Side-chain changes in a helical minibinder against TsaE

The starting design is a 68-residue minibinder with two helices joined by a loop, and it has no reliably predicted way of sitting on its target. That target is the tRNA threonylcarbamoyladenosine biosynthesis protein TsaE from Betaproteobacteria.

Target sequence: MHHTPAVSPAAILGSRLLHWADEDACAAFASQLAATLTWAGAQPDAYIELHGPLGAGKTTFVRHLLRALGVQGRVKSPTYTVMENYALPRGGIAAHFDFYRFTDPREWADAGFREVFAAPGLKLAEWPEHAAAVLPVADLRLHITPEADDSRTLRLEAGTSRGLTLL

Starting binder sequence: PTRAENENELRRAQVLLRTNRGLLANQQRRAAAGKNTRLIRHLMSSHREEIAETEREIAEVRRRLAAQ

Computed backbone of the complex, before any changes:
């Protein structure tokens, strides 16, 4: 095992700048990402972080992504529960986390989230900065910035080789 | 829904049920080991609710399959 990198911003192997004019653009991007995650019949297996202020559209994006992956029924916000799971139609699990209320890194270990992130599957985390000290390197980081006209500017960052395939 | 669609839904629901039961068992073990924090209690409650909802879904799908 090599040394972890020096304390600096998370490594960025590649990046992309996007613009979502409206929710339909968000849904279209979610559909493209879902197609990439399931390419060649693969079960989705990636860790994706969602960064942005309250109301940026993080949960809305997750709902569109889960719908595009074929999740039926209610998609619940995990702000209060911290975590929600979804069975995917082609197999596998998507786990949606919201660390907004996360205040103590020991809670991560006590809750057993390490095992969840180590297992195959799609992991989607809102407010990852509240658990940054204990979260693994994300494959993809989405930075969603609301604009005055209610559009969104997105900066996508790939943190791993897998993340590069998702750009 | 077709029989194939119902069978697929049942398989998906069974995977989700196993997953949430495993998570609940892990939280219960942690709580029994003295880690019964507010977060652990919230997670147990959430997993219990998800399990109950999934059990109802499985029962419904099984009724549809029995009628086909």
């Amino acid at each position: 095992m090599h040394h972890t990198p020096a304390v600096s911003p998370a490594a960025i192997l590649g990046s992309r700048l996007l613009h979502w004019a409206d929710e339909d653009a968000c849904a279209a991007f979610a559909s493209q990402l879902a197609a990439t995650l399931t390419w060649a019949g693969a079960q989705p297996d990636a860790y994706i972080e969602l960064h942005g202020p309250l109301g940026a559209g993080k949960t809305t994006f997750v709902r569109h992504l889960l719908r595009a992956l074929g999740v039926q029924g209610r998609v619940k916000s995990p702000t209060y529960t911290v975590m929600e799971n979804y069975a995917l139609p082609r197999g596998g699990i998507a786990a949606h986390f919201d660390f907004y209320r996360f205040t103590d890194p020991r809670e991560w270990a006590d809750a057993g989230f390490r095992e969840v992130f180590a297992a195959p599957g799609l992991k989607l985390a809102e407010w990852p900065e509240h658990a940054a000290a204990v979260l693994p390197v994300a494959d993809l980081r989405l930075h969603i910035t609301p604009e005055a006209d209610d559009s969104r500017t997105l900066r996508l960052e790939a943190g791993t080789s897998r993340g590069l395939t998702l750009l | 829904p077709t029989r194939a669609e119902n069978e697929n839904e049942l398989r998906r629901a069974q995977v989700l049920l196993r997953t949430n039961r495993g998570l609940l068992a892990n939280q219960q073990r942690r709580a029994a080991a003295g880690k019964n924090t507010r977060l652990i209690r919230h997670l147990m409650s959430s997993h219990r609710e998800e399990i109950a909802e999934t059990e109802r879904e499985i029962a419904e799908v099984r009724r549809r399959l029995a009628a086909q």

All structures and binding outcomes here are computed, and none has been checked by experiment. Each variant is built on, and compared with, the best design up to that point, called the baseline. Changes are always to the binder.

The predicted affinity of the I40M/L43M variant comes out about even with the starting design. Both changes put a flexible methionine in place of a branched hydrophobic residue in the second helix. The binder finds no settled position before or after, so there are no contacts to interpret, and the changes are dropped.

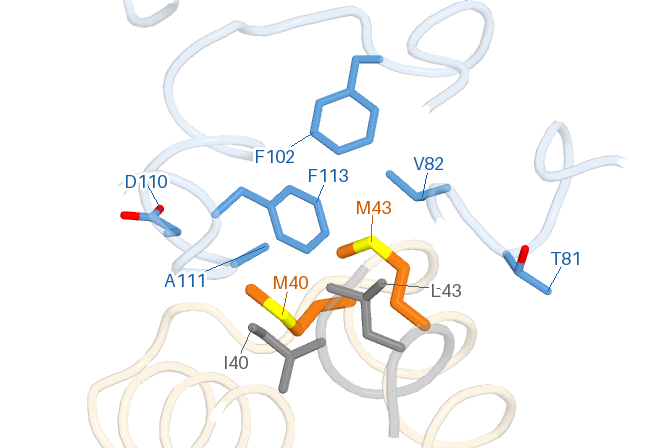
I40M and L43M near target V82, A111 and F113, with old side chains in gray, new ones in orange and target residues in blue. Each close-up shows one of several predicted models, with close polar atoms joined by dashes; a bond that most other predictions lack is treated as absent in the text.

For the binder carrying E50H, modelled association is on par with the baseline. The histidine removes a negative charge from the second helix but only grazes the target's Y86. The starting design remains the baseline.

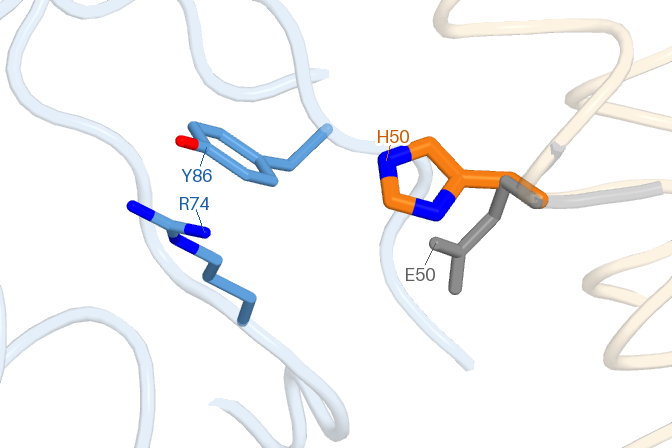
E50H near target R74 and Y86, with the old binder laid onto the new pose.

Swapping in R12E/N26S is expected to make a stronger binder. The design now has a defined position, with its first helix along the target strand that includes M83 to A87. E12 rests against the target's P89, while S26 makes no lasting contact. Losing the long, positive arginine may help this end of the helix settle, but the two changes are not tested apart. Both enter the baseline.

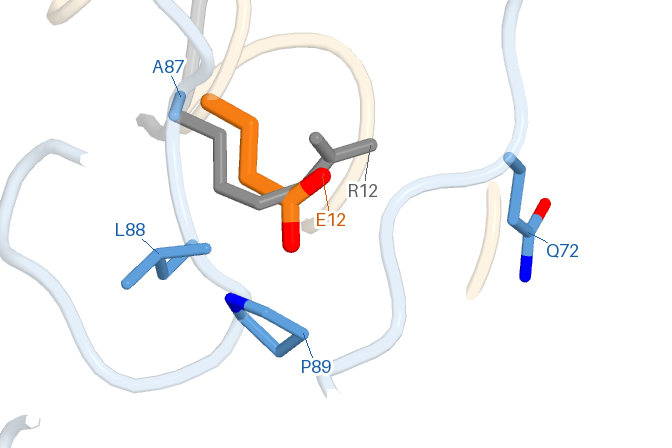
R12E beside target A87, L88 and P89.

The predicted call for L16F/L23H is a large loss. In the baseline, these first-helix leucines lie on the target strand, L16 against N85 and L23 against M83. With a bulkier ring at 16 and a more polar one at 23, the binder has no dependable placement. Either could spoil a close fit, and neither is kept.

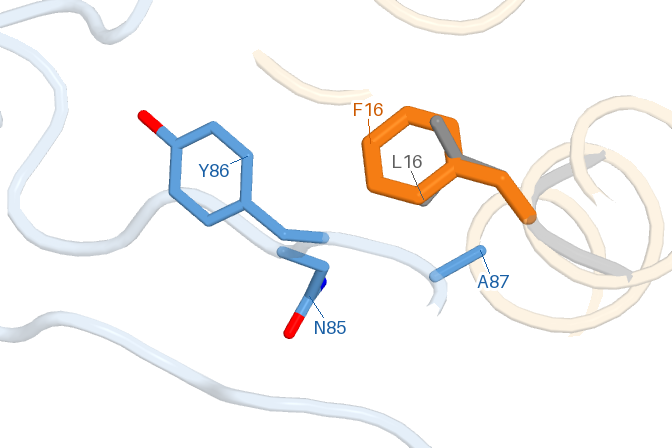
L16F near target N85, Y86 and A87, with the variant laid onto the earlier pose.

Q27V/L39M likely disfavors complex formation. Q27, in the first helix, hydrogen-bonds to the backbone of the target's A111, which a valine side chain cannot do, and V27 hardly reaches that residue. In the second helix, L39 lies against the target's F102, E107 and A111, whereas M39 keeps E107 and trades the others for V82. Either difference could account for the result, and the baseline stands.

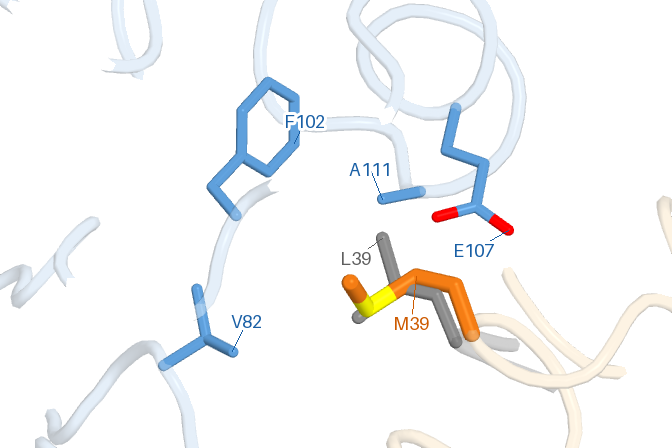
L39M among target V82, F102, E107 and A111.

The computed affinity of the I40V variant comes out behind the baseline. I40 packs against D110 and A111 on a target helix, and valine, one carbon shorter, only brushes them. The hydrogen bond from binder N20 to target N85 also disappears. Isoleucine's extra reach appears to matter, and it stays.

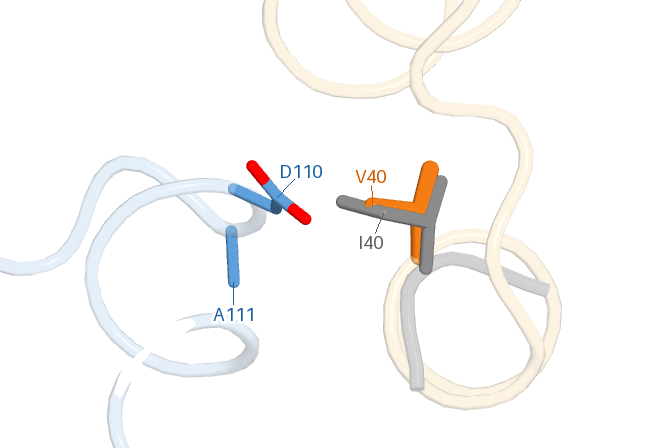
I40V next to target D110 and A111.

For the binder carrying L16Y/H42Y, predicted association is strongly disfavored. L16 had rested on the target's N85, while H42, in the second helix, had bonded to the backbone of Y80 and packed against Y80 and T81 in a target loop. With both tyrosines, no reliable pose remains, and the pair is discarded. A second aromatic residue faring badly at 16 suggests limited room, although each came with another change.

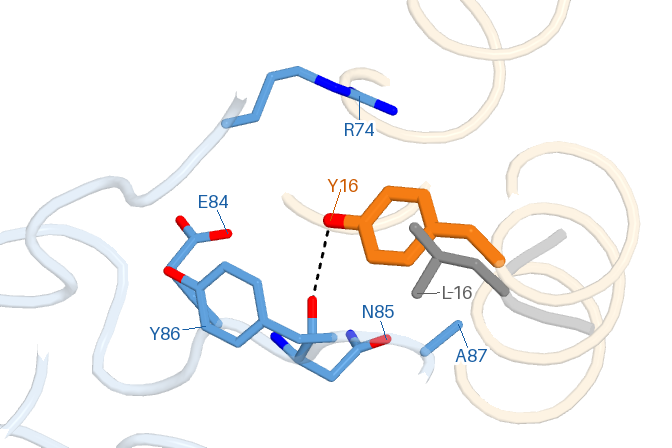
L16Y near target E84, N85 and Y86, with the variant laid onto the earlier pose.

Swapping in Q27W is predicted to make a much stronger binder. Like glutamine, tryptophan has a side-chain NH, and it retains the hydrogen bond to the backbone of the target's A111 while adding packing against that residue. Binder R30 gains a bond to the backbone of D110, and E12 and V15 settle on A87, though T19 leaves I93. The benefit plausibly comes from combining a hydrogen-bond donor with a broad nonpolar face. W27 joins the baseline.

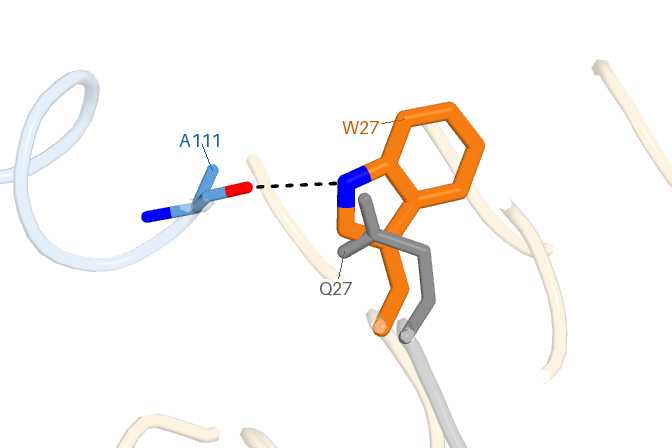
Q27W beside target A111.

The modelled call for L23I/L43Q is a large loss. L23 had packed on the target's M83, and L43 on the hydrophobic pair V82 and F113. In the variant the binder shifts, with I23 meeting I93 and Q43 touching M83 and bonding to its backbone. Binder L16 also leaves N85. The new hydrogen bond seems a poor exchange for nonpolar packing, though isoleucine's different branching may contribute too. Both leucines are retained.

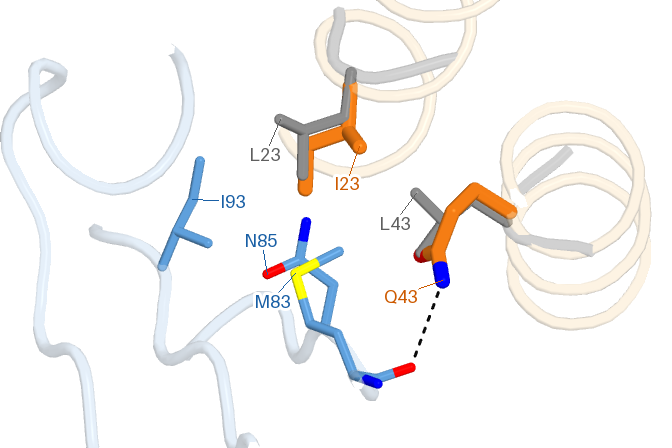
L23I and L43Q near target M83, N85 and I93, with the old binder laid onto the new pose.

R38E/L39F likely disfavors complex formation. At the start of the second helix, R38 lies against the target's F102, and the shorter, negative glutamate holds no contact. F39 spreads across V82, F102, E107, A111 and F113 but loses leucine's contact with W108. Binder T37 and H42 also let go of E107 and F102, respectively. The ring may displace its neighbors, though its effect cannot be separated from the charge reversal. The baseline is unchanged.

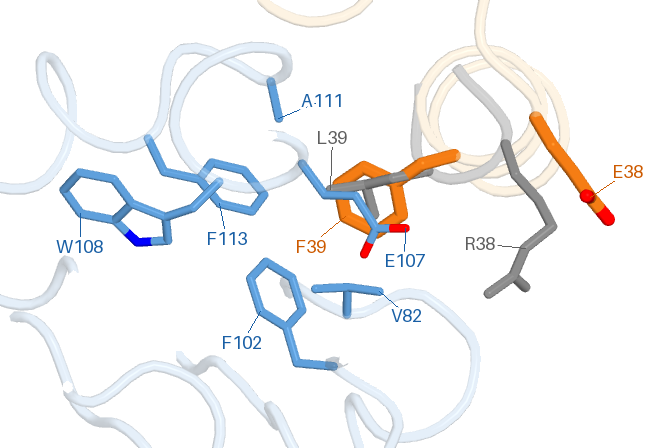
R38E and L39F near target F102, E107, W108 and F113.

The predicted affinity of the N8Q/E50H variant comes out ahead. N8, early in the first helix, had no stable contact, and the longer glutamine reaches the backbone of the target's P89 with a hydrogen bond. E50 had formed a salt bridge with K76 but sat close to the like-charged E84. H50 gives up that bridge and hydrogen-bonds to E84, presumably relieving the repulsion. Binder W27 also gains packing on M83, and T19 returns to I93. E50H alone made no difference in the unsettled starting design, so it may need an established pose, or Q8 may supply the gain. Both changes are carried forward.

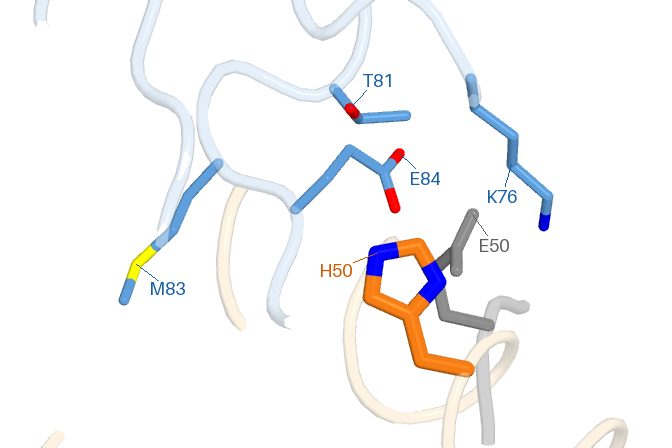
E50H among target K76, T81, M83 and E84.

For the binder carrying L43Y, computed association is strongly disfavored. Leucine fits against the target's V82 and F113, and with tyrosine there the binder has no convincing placement. As a lone change, this shows that the model is sensitive to position 43. The ring is probably too large, or its hydroxyl too polar, for this site, and L43 stays.

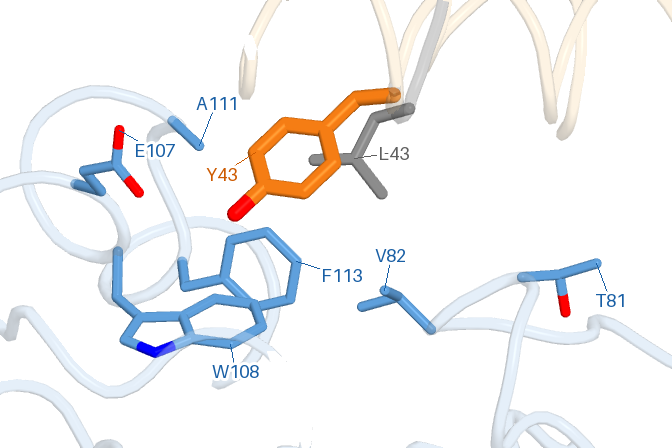
L43Y near target V82, W108 and F113, with the variant laid onto the earlier pose.

Swapping in W27Y/I40V is expected to leave a much weaker binder. Tryptophan had spanned the target's M83 and A111 and bonded to the A111 backbone, whereas tyrosine bonds to N85 in a shifted pose. V40 loses isoleucine's hold on A111 and only skims D110. I40V was already unfavorable alone, so tyrosine's share is uncertain, but it does not reproduce tryptophan's contacts. Neither change is adopted.

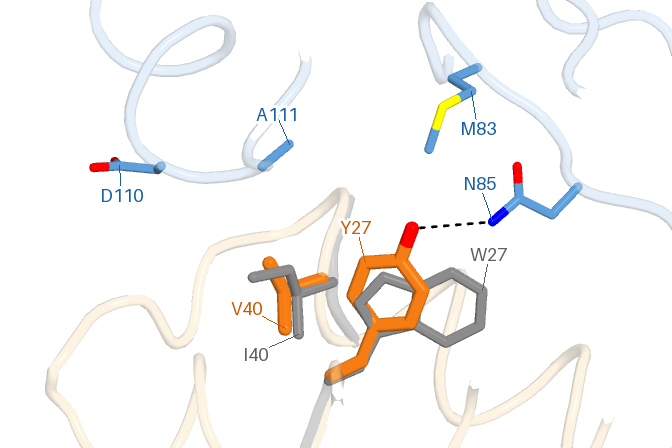
W27Y and I40V near target M83, N85, D110 and A111, with the old binder laid onto the new pose.

The predicted call for T37V/H47Y is a loss. In the binder's loop, valine packs on the target's E107 just as threonine did. In the second helix, Y47 keeps histidine's packing on M83 and adds a bond to its backbone. These contacts do not explain the decline, though binder R38 loses F102 and L39 loses W108, hinting at a disturbance beside the loop. The baseline is kept.

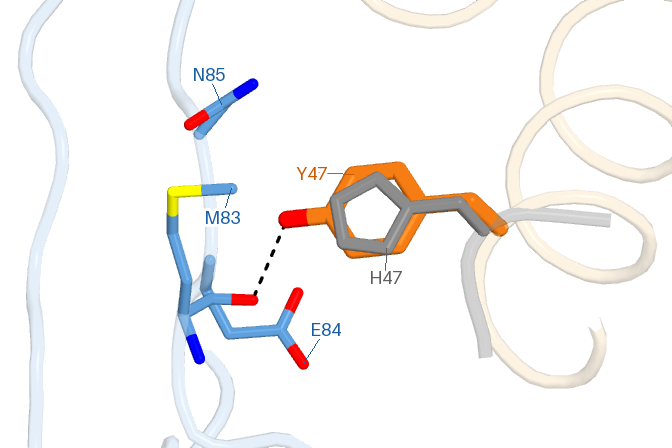
H47Y beside target M83, E84 and N85.

L39Y likely disfavors complex formation, and by a wide margin. Tyrosine covers the same broad patch as phenylalanine did, from the target's V82 to F113, and likewise loses W108. Meanwhile binder W27, T37 and R38 lose their packing on M83, E107 and F102, respectively. This lone change suggests that a ring at 39 costs more among its neighbors than it adds itself. Leucine remains.

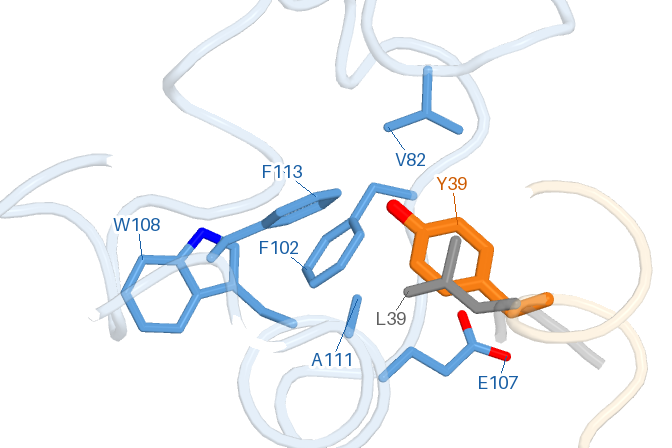
L39Y among target V82, F102, E107, W108 and F113.

The modelled affinity of the E12I/T19A variant comes out about even. In the first helix, I12 keeps glutamate's packing on the target's A87 and adds P89, while the small A19 nearly loses threonine's contact with I93. The effects may cancel, or both positions may be tolerant. Either way, a negative charge at 12 does not appear essential. The baseline is retained.

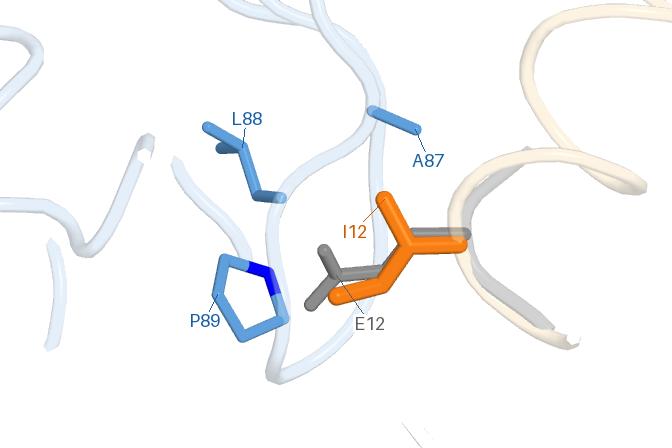
E12I beside target A87, L88 and P89.

The best design overall carries N8Q/R12E/N26S/Q27W/E50H. It has a confidently modelled interface and is predicted to bind far better than the starting design.

Final binder sequence: PTRAENEQELREAQVLLRTNRGLLASWQRRAAAGKNTRLIRHLMSSHREHIAETEREIAEVRRRLAAQ

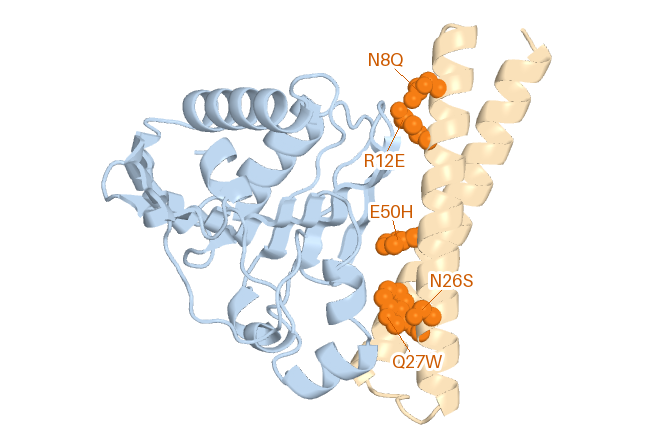
The final complex, with the target in pale blue, the binder in pale orange and side chains that differ from the start as orange spheres.

The predictions favor a binder that joins the target's M83–A87 strand to its helical surface around A111. Tryptophan at binder position 27 does this directly, packing on both regions and donating a backbone hydrogen bond, and it gives the clearest gain from a single change. Nearby, the favored side chains are aliphatic and closely sized: L39 against F102, E107 and W108, I40 against A111, and L43 against V82 and F113. L16 and L23 appear to serve similarly on the strand, though they were changed only in pairs.

Around this core, the preferred model places polar groups where they find partners. Binder Q8, N20, H42 and H50 hydrogen-bond to target P89, N85, Y80 and E84, respectively, and binder R30, K35 and E53 form salt bridges with E115, D110 and K76. These contacts are not tested individually in the settled pose. The predictions argue against tyrosine at 39 or 43 and a shorter side chain at 40 and, less directly, against rings at 16, phenylalanine at 39, a polar residue at 43 and an acidic residue facing E84.